Interviewer: The target is a bacterial PTS EIIA type-2 domain-containing protein: MKLSTLINPGLIFPDLAENSKETLLSSLIDSLCLTDSSLKNSTINQLILKREELCSTALDNYVAVPHARIPGISKTYACIGICEKGVDFGSIDELKTKIFILILHPENAGNFHLEILRSVANIFGQKDIVEEILSKKNKDQIFQIIKSNEQQ

The starting nanobody, numbered sequentially along its chain: QVQLVESGGGSVQPGGSLRLSCVVSGYTVSSRSMGWFRQVPGKGLEWVSGINRNDGSTYYADSVKGRFTISQDNAKNTVYLQMNSLKPEDTAMYYCAALSGFGIDDVVARYWGKGTQVTVSS

The two are predicted to dock like this:
Amino acid sequence: MKLSTLINPGLIFPDLAENSKETLLSSLIDSLCLTDSSLKNSTINQLILKREELCSTALDNYVAVPHARIPGISKTYACIGICEKGVDFGSIDELKTKIFILILHPENAGNFHLEILRSVANIFGQKDIVEEILSKKNKDQIFQIIKSNEQQ
Amino acid sequence: QVQLVESGGGSVQPGGSLRLSCVVSGYTVSSRSMGWFRQVPGKGLEWVSGINRNDGSTYYADSVKGRFTISQDNAKNTVYLQMNSLKPEDTAMYYCAALSGFGIDDVVARYWGKGTQVTVSS
């Protein structure tokens, strides 16, 4: 399963401005929930924060993958948030996180979430790709960069 | 640049043993928690085993407890997976990974190897 099959330009939110982990995740989750009325913001927010508190989802190089199993959803949801100022996510490299790949998966997804996480790590582990994404303001351009670098 | 290279895979009969190696370059192996994952064609990735960088504690999926042992050799910058009493259901591509975080319920990996194939069949 590729990240580009879960998102489109309308699921890329390039202008997040929050300055803390909690407020940034809440804003990103709100934005995703506006795209699909079946998603319940308060449940998703609590589960994402609970998962993040177990261990950081930061991947270094300005990237994090906040994710959780969500009861009552039948498919995987994803979206991307970008915050130019960055927020502390506790990364090993101690850089502030600027790109957030939010992933919600159903309770019965098994281990397929690890496959998505590996795909994300392969794309966003490339410093030049992350820098190129951060240099753009246009969600269509950002989507094309992601799609172009998913070749496995 | 970081590179993880697995080796030691192959074909073995049920009840047999294999030892996988993962040679790490680009960072010191003890500076990150390390893990082994596996994938059966058409299935998602499955976490198999991990070793915690802070205290060297080892962890195993229930399906491999008592049969598999993770270890590392810091002088060789290498992680090992000793696999004993192998079963047909252990047939998979095995991947070494450098973890960003290590939680009991979930694992986030930053760097991945290319994998080594293990086949257990009569």

Designer: All structures and binding outcomes here are predicted from modeled complexes, not measured.

Interviewer: What does the first mutant, S100→D + D106→T in CDR3, do?

Designer: It is predicted to weaken binding. Binder D106 forms a salt bridge with target R51 and hydrogen bonds with H67 and H113, while S100 only grazes the target. The mutant has no reliable pose. Losing the salt bridge is a plausible cause, but the mutations aren't tested separately.

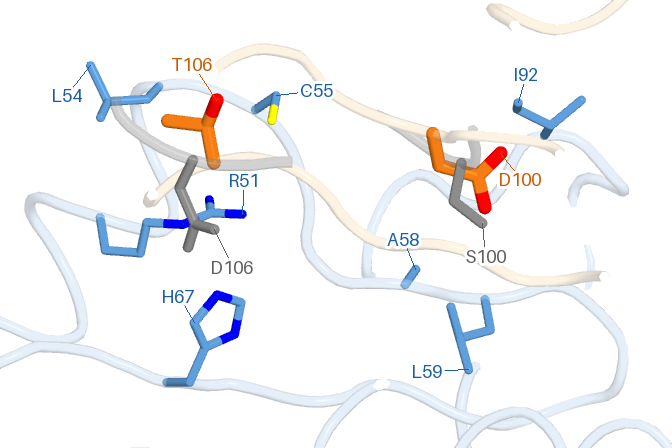
S100→D + D106→T near target R51, A58 and H67, with old side chains gray, new ones orange and target residues blue. Here and below, any dashes link polar atoms that lie close in one sampled model; a bond that most other predictions lack is treated as absent in the text.

Interviewer: And R110→N, also in CDR3?

Designer: Predicted affinity is much higher, making this the current lead. Arginine lies against target L59 and G125 and hydrogen bonds to their backbones. Asparagine instead rests on L59 and D60, bonding to the D60 backbone. Binder Y111 also gains packing and a hydrogen bond with D60, so the shorter side chain may let its neighbor settle in.

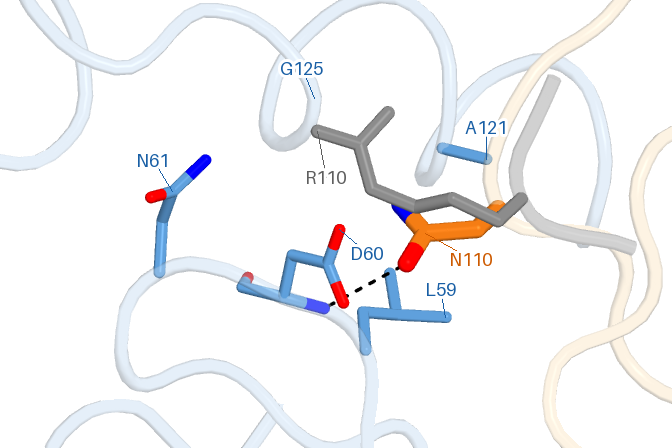
R110→N beside target L59, D60 and G125.

Interviewer: What about V107→T + Y111→N in that loop?

Designer: The pair is expected to reduce affinity sharply. In the current lead, V107 brushes target L114 and L117, and Y111 engages D60. The mutant cannot be placed with confidence. Losing the tyrosine ring may matter, though threonine also puts a polar group near the leucines.

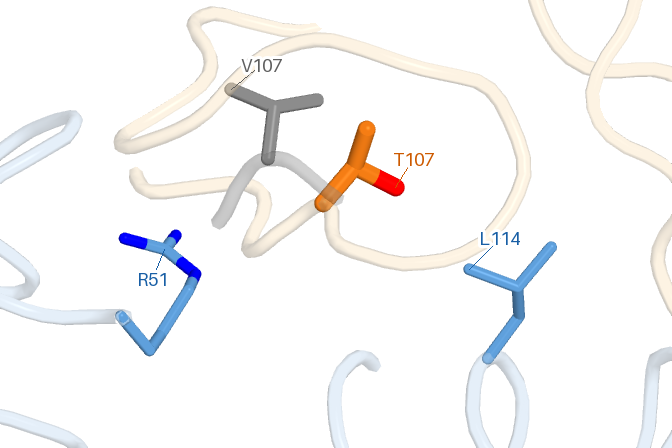
V107→T near target R51 and L114.

Interviewer: How does R32→K in CDR1 fare?

Designer: It is predicted to bind far more weakly. Binder R32 makes a salt bridge with target D60 and leans on I92, whereas lysine yields no dependable pose. The charge is unchanged, so arginine's reach and flat, hydrogen-bonding tip probably matter.

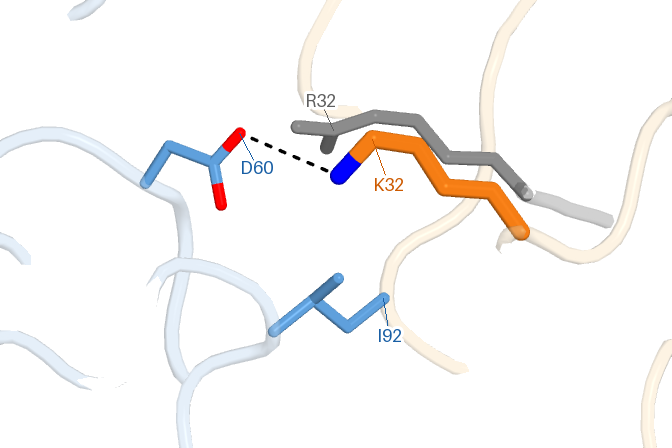
R32→K beside target D60 and I92.

Interviewer: What happens with S100→R + I104→R in CDR3?

Designer: This is predicted to stabilize the complex, and it becomes the current lead. Where serine hardly reaches the target, R100 packs against S56, A58 and I92 and hydrogen bonds to the backbones of A58 and G90. Position 104 makes no lasting contact either way, and binder D106 loses its packing on target R51. The contacts point toward R100, though both mutations carry forward.

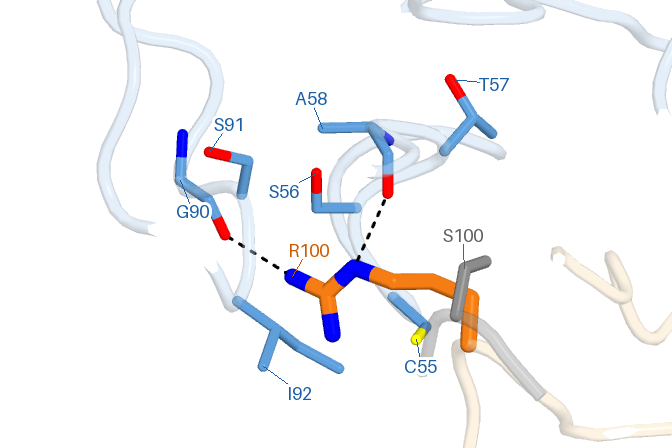
S100→R among target S56, A58, G90 and I92.

Interviewer: And G101→S + Y111→L?

Designer: Predicted affinity is much lower, and no convincing pose emerges. Binder G101 lightly touches target C55, while Y111 bonds to D60. Leucine cannot supply that hydrogen bond, and serine may restrict a loop that needs glycine's flexibility. Either could contribute.

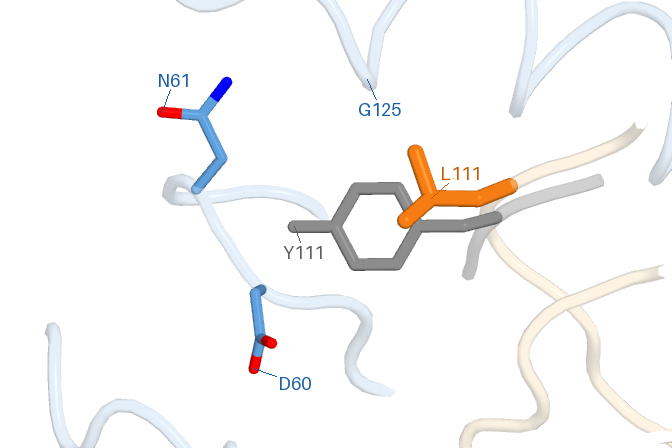
Y111→L near target D60, N61 and G125.

Interviewer: What does R100→G do alone?

Designer: It is expected to reduce affinity. Arginine's packing and its bonds to the target backbone at A58 and G90 disappear, and glycine makes no stable contact. This isolates a contribution from R100 in the current lead.

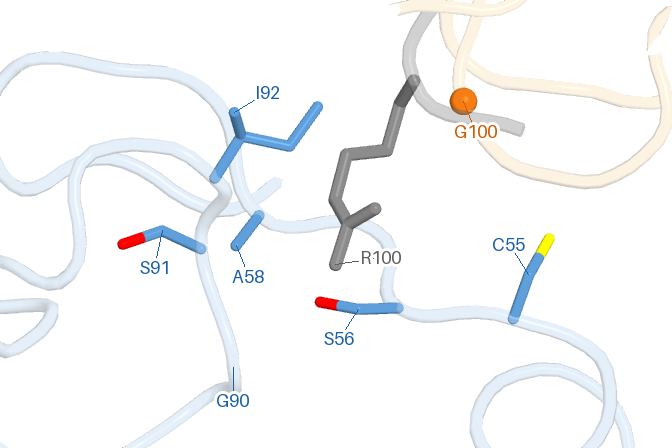
R100→G near target S56, A58, G90 and I92.

Interviewer: What about N54→K + S57→K in CDR2?

Designer: Predicted affinity is essentially unchanged, so the current lead stays. Neither position holds a contact with the target before or after. Elsewhere, binder D105 gains a backbone hydrogen bond to target H113 and D106 packs against R51, without evident benefit.

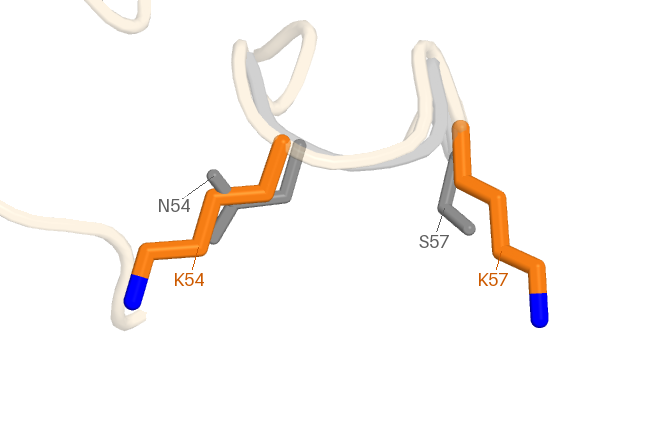
N54→K + S57→K, with no target residue close enough to draw.

Interviewer: And R100→L + V108→I in CDR3?

Designer: They are predicted to destabilize the complex substantially, leaving no trustworthy pose. Leucine cannot reproduce R100's hydrogen bonds. Binder V108 sits lightly against target R51, T57, L59 and H67, where isoleucine might be too bulky, but the effects can't be separated.

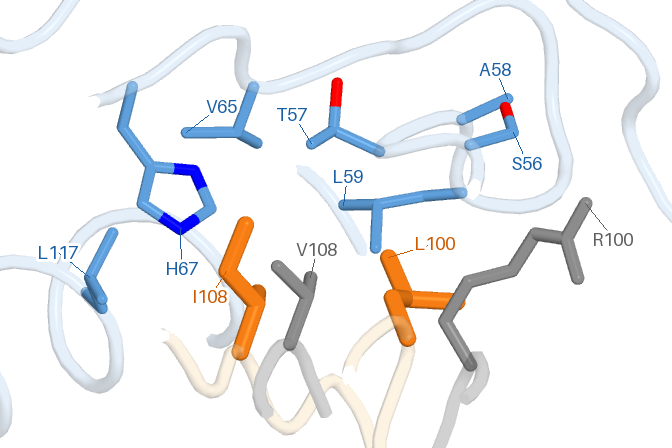
R100→L + V108→I near target T57, A58, L59 and H67.

Interviewer: How about R100→S + N110→A?

Designer: Binding is predicted to stay about the same, and the current lead is kept. Serine retains a hydrogen bond to the target's A58 backbone. Alanine still rests on L59 but gives up D60, and binder V108 gains packing on target V65. Apparently neither the arginine nor the asparagine is indispensable, at least in this combination.

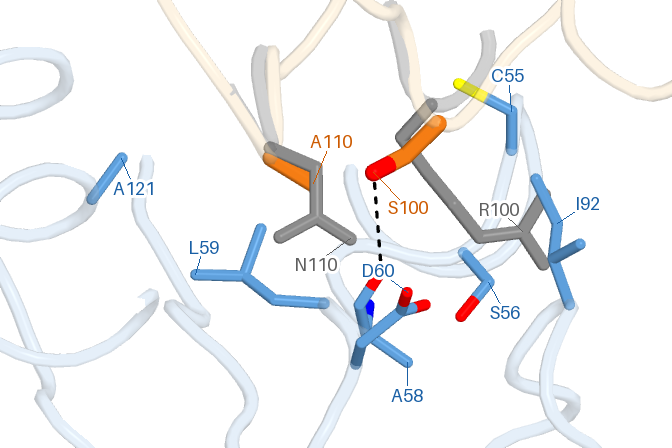
R100→S + N110→A beside target A58, L59 and D60.

Interviewer: What comes of G101→V + N110→R?

Designer: This mutant is predicted to bind much more weakly. Valine packs against target C55, which glycine only skims. R110 returns to L59 and G125, giving up asparagine's hold on D60, and binder Y111 loses D60 too. That mirrors the earlier mutation at 110 and suggests arginine displaces the tyrosine, although valine may share the cost.

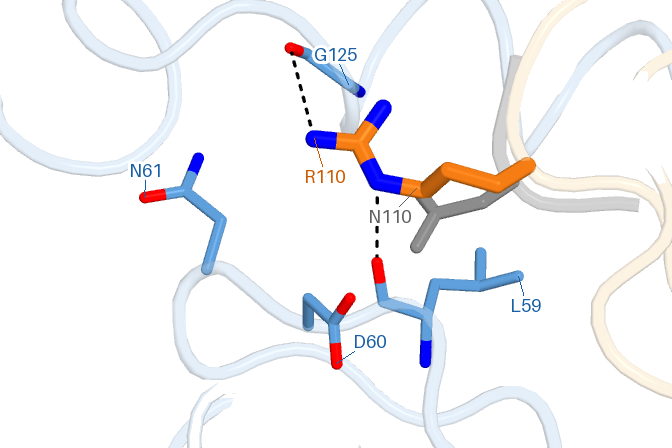
N110→R near target L59, D60 and G125.

Interviewer: And R53→T in CDR2 with N110→S?

Designer: Predicted affinity is lower. Position 53 has no persistent contact with either side chain. Serine only grazes target L59, D60 and A121, losing asparagine's packing and hydrogen bond, and binder R100 loses its bond to A58. Since the alanine mutant also lacks the D60 bond, that loss alone is an incomplete explanation.

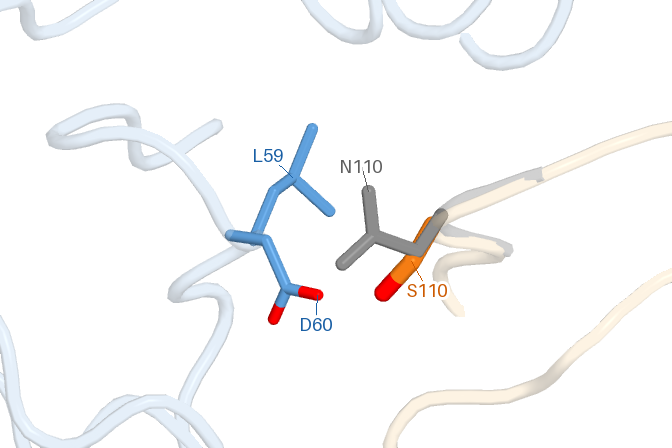
N110→S beside target L59 and D60.

Interviewer: What does N110→I + Y111→F do?

Designer: It is predicted to weaken binding greatly. Both binder residues go from packing and hydrogen bonding with target D60 to merely brushing it. Phenylalanine keeps the ring but lacks the hydroxyl, which suggests that group matters, though the branched isoleucine may also fit poorly.

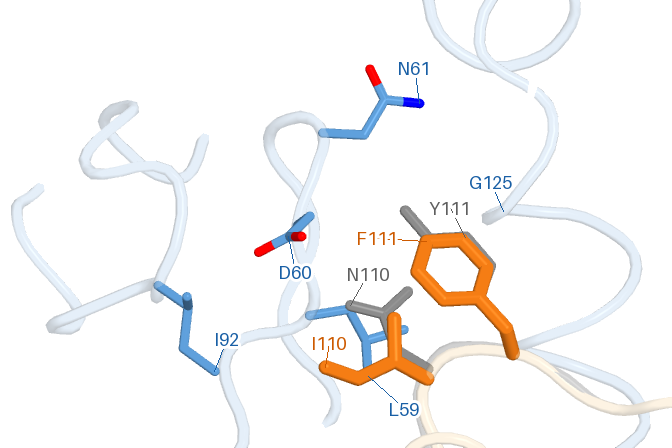
N110→I + Y111→F near target L59, D60 and G125.

Interviewer: And R100→Y + V108→H?

Designer: The combination is expected to reduce affinity considerably. Tyrosine packs against target A58, L59 and I92, trading arginine's hydrogen bonds for ones to D60 and the I92 backbone. Histidine bonds to R51 and rests on T57, which valine scarcely touches, and binder D106 gains packing on R51. These contacts look reasonable and don't explain the result.

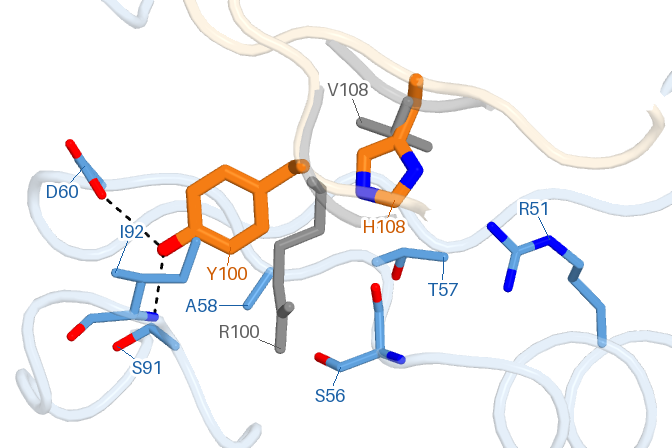
R100→Y + V108→H among target R51, T57, A58, D60 and I92.

Interviewer: What about S57→K in CDR2 with L99→T in CDR3?

Designer: This is predicted to strengthen binding, so it becomes the current lead. Neither position holds onto the target before or after. However, binder R104 gains a backbone hydrogen bond with target H113, and binder D105 gains one with R51 plus a salt bridge to R69, while R100 loses its packing on S56. S57→K brings no predicted gain in the earlier pair, so L99→T may be repositioning CDR3, but it is never tested alone.

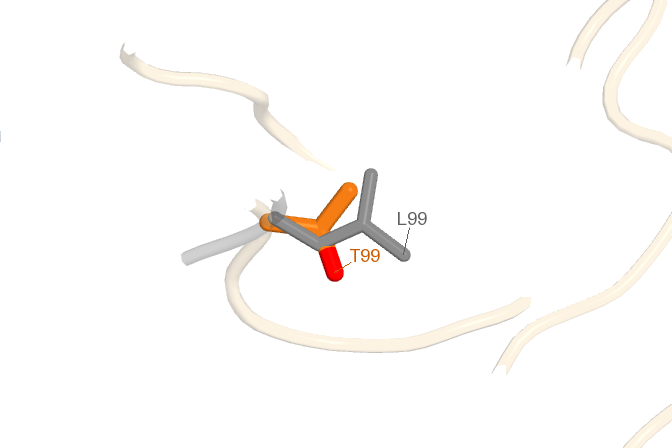
L99→T, with no target residue close enough to draw.

Interviewer: Which design is best overall?

Designer: That last mutant, carrying S57→K + L99→T + S100→R + I104→R + R110→N. It has a confidently modeled interface and is predicted to bind far more tightly than the starting nanobody.

Its sequence is: QVQLVESGGGSVQPGGSLRLSCVVSGYTVSSRSMGWFRQVPGKGLEWVSGINRNDGKTYYADSVKGRFTISQDNAKNTVYLQMNSLKPEDTAMYYCAATRGFGRDDVVANYWGKGTQVTVSS

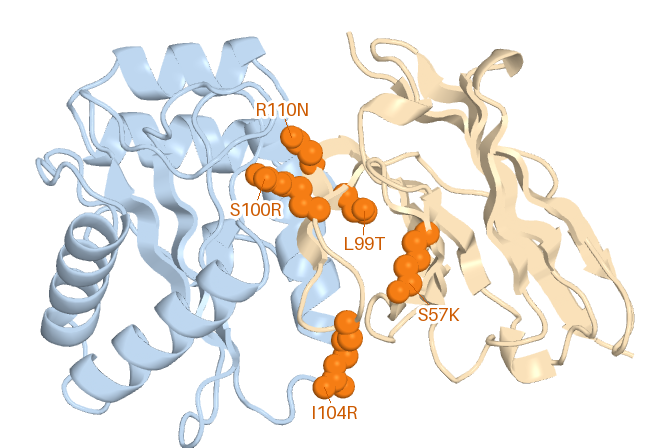
The final complex, with the target pale blue, the binder pale orange and side chains that differ from the start as orange spheres.

Interviewer: So what does this target want from a binder?

Designer: The predictions favor a close polar fit around target D60: binder R32 for the salt bridge, tyrosine at 111 for packing and hydrogen bonding, and a compact residue at 110, with asparagine best supported. At binder position 100, they favor a hydrogen bond to the target's A58 backbone, from arginine or, alongside A110, serine.

Acidic CDR3 residues suit the target's arginines, with D105 meeting R69 in the final design and D106 meeting R51 in the starting one. Binder V108 covers target T57 and L59. In the nanobody framework, F37, L45, Y95 and W112 pack against the target helix bearing L114 and R118, and Q39 hydrogen bonds to E115 and R118, though no mutant tests these positions.

The predictions argue against lysine at binder position 32, glycine at 100 and arginine at 110. Replacing G101, D106, V108 or Y111 also looks risky, though that evidence comes only from paired mutations.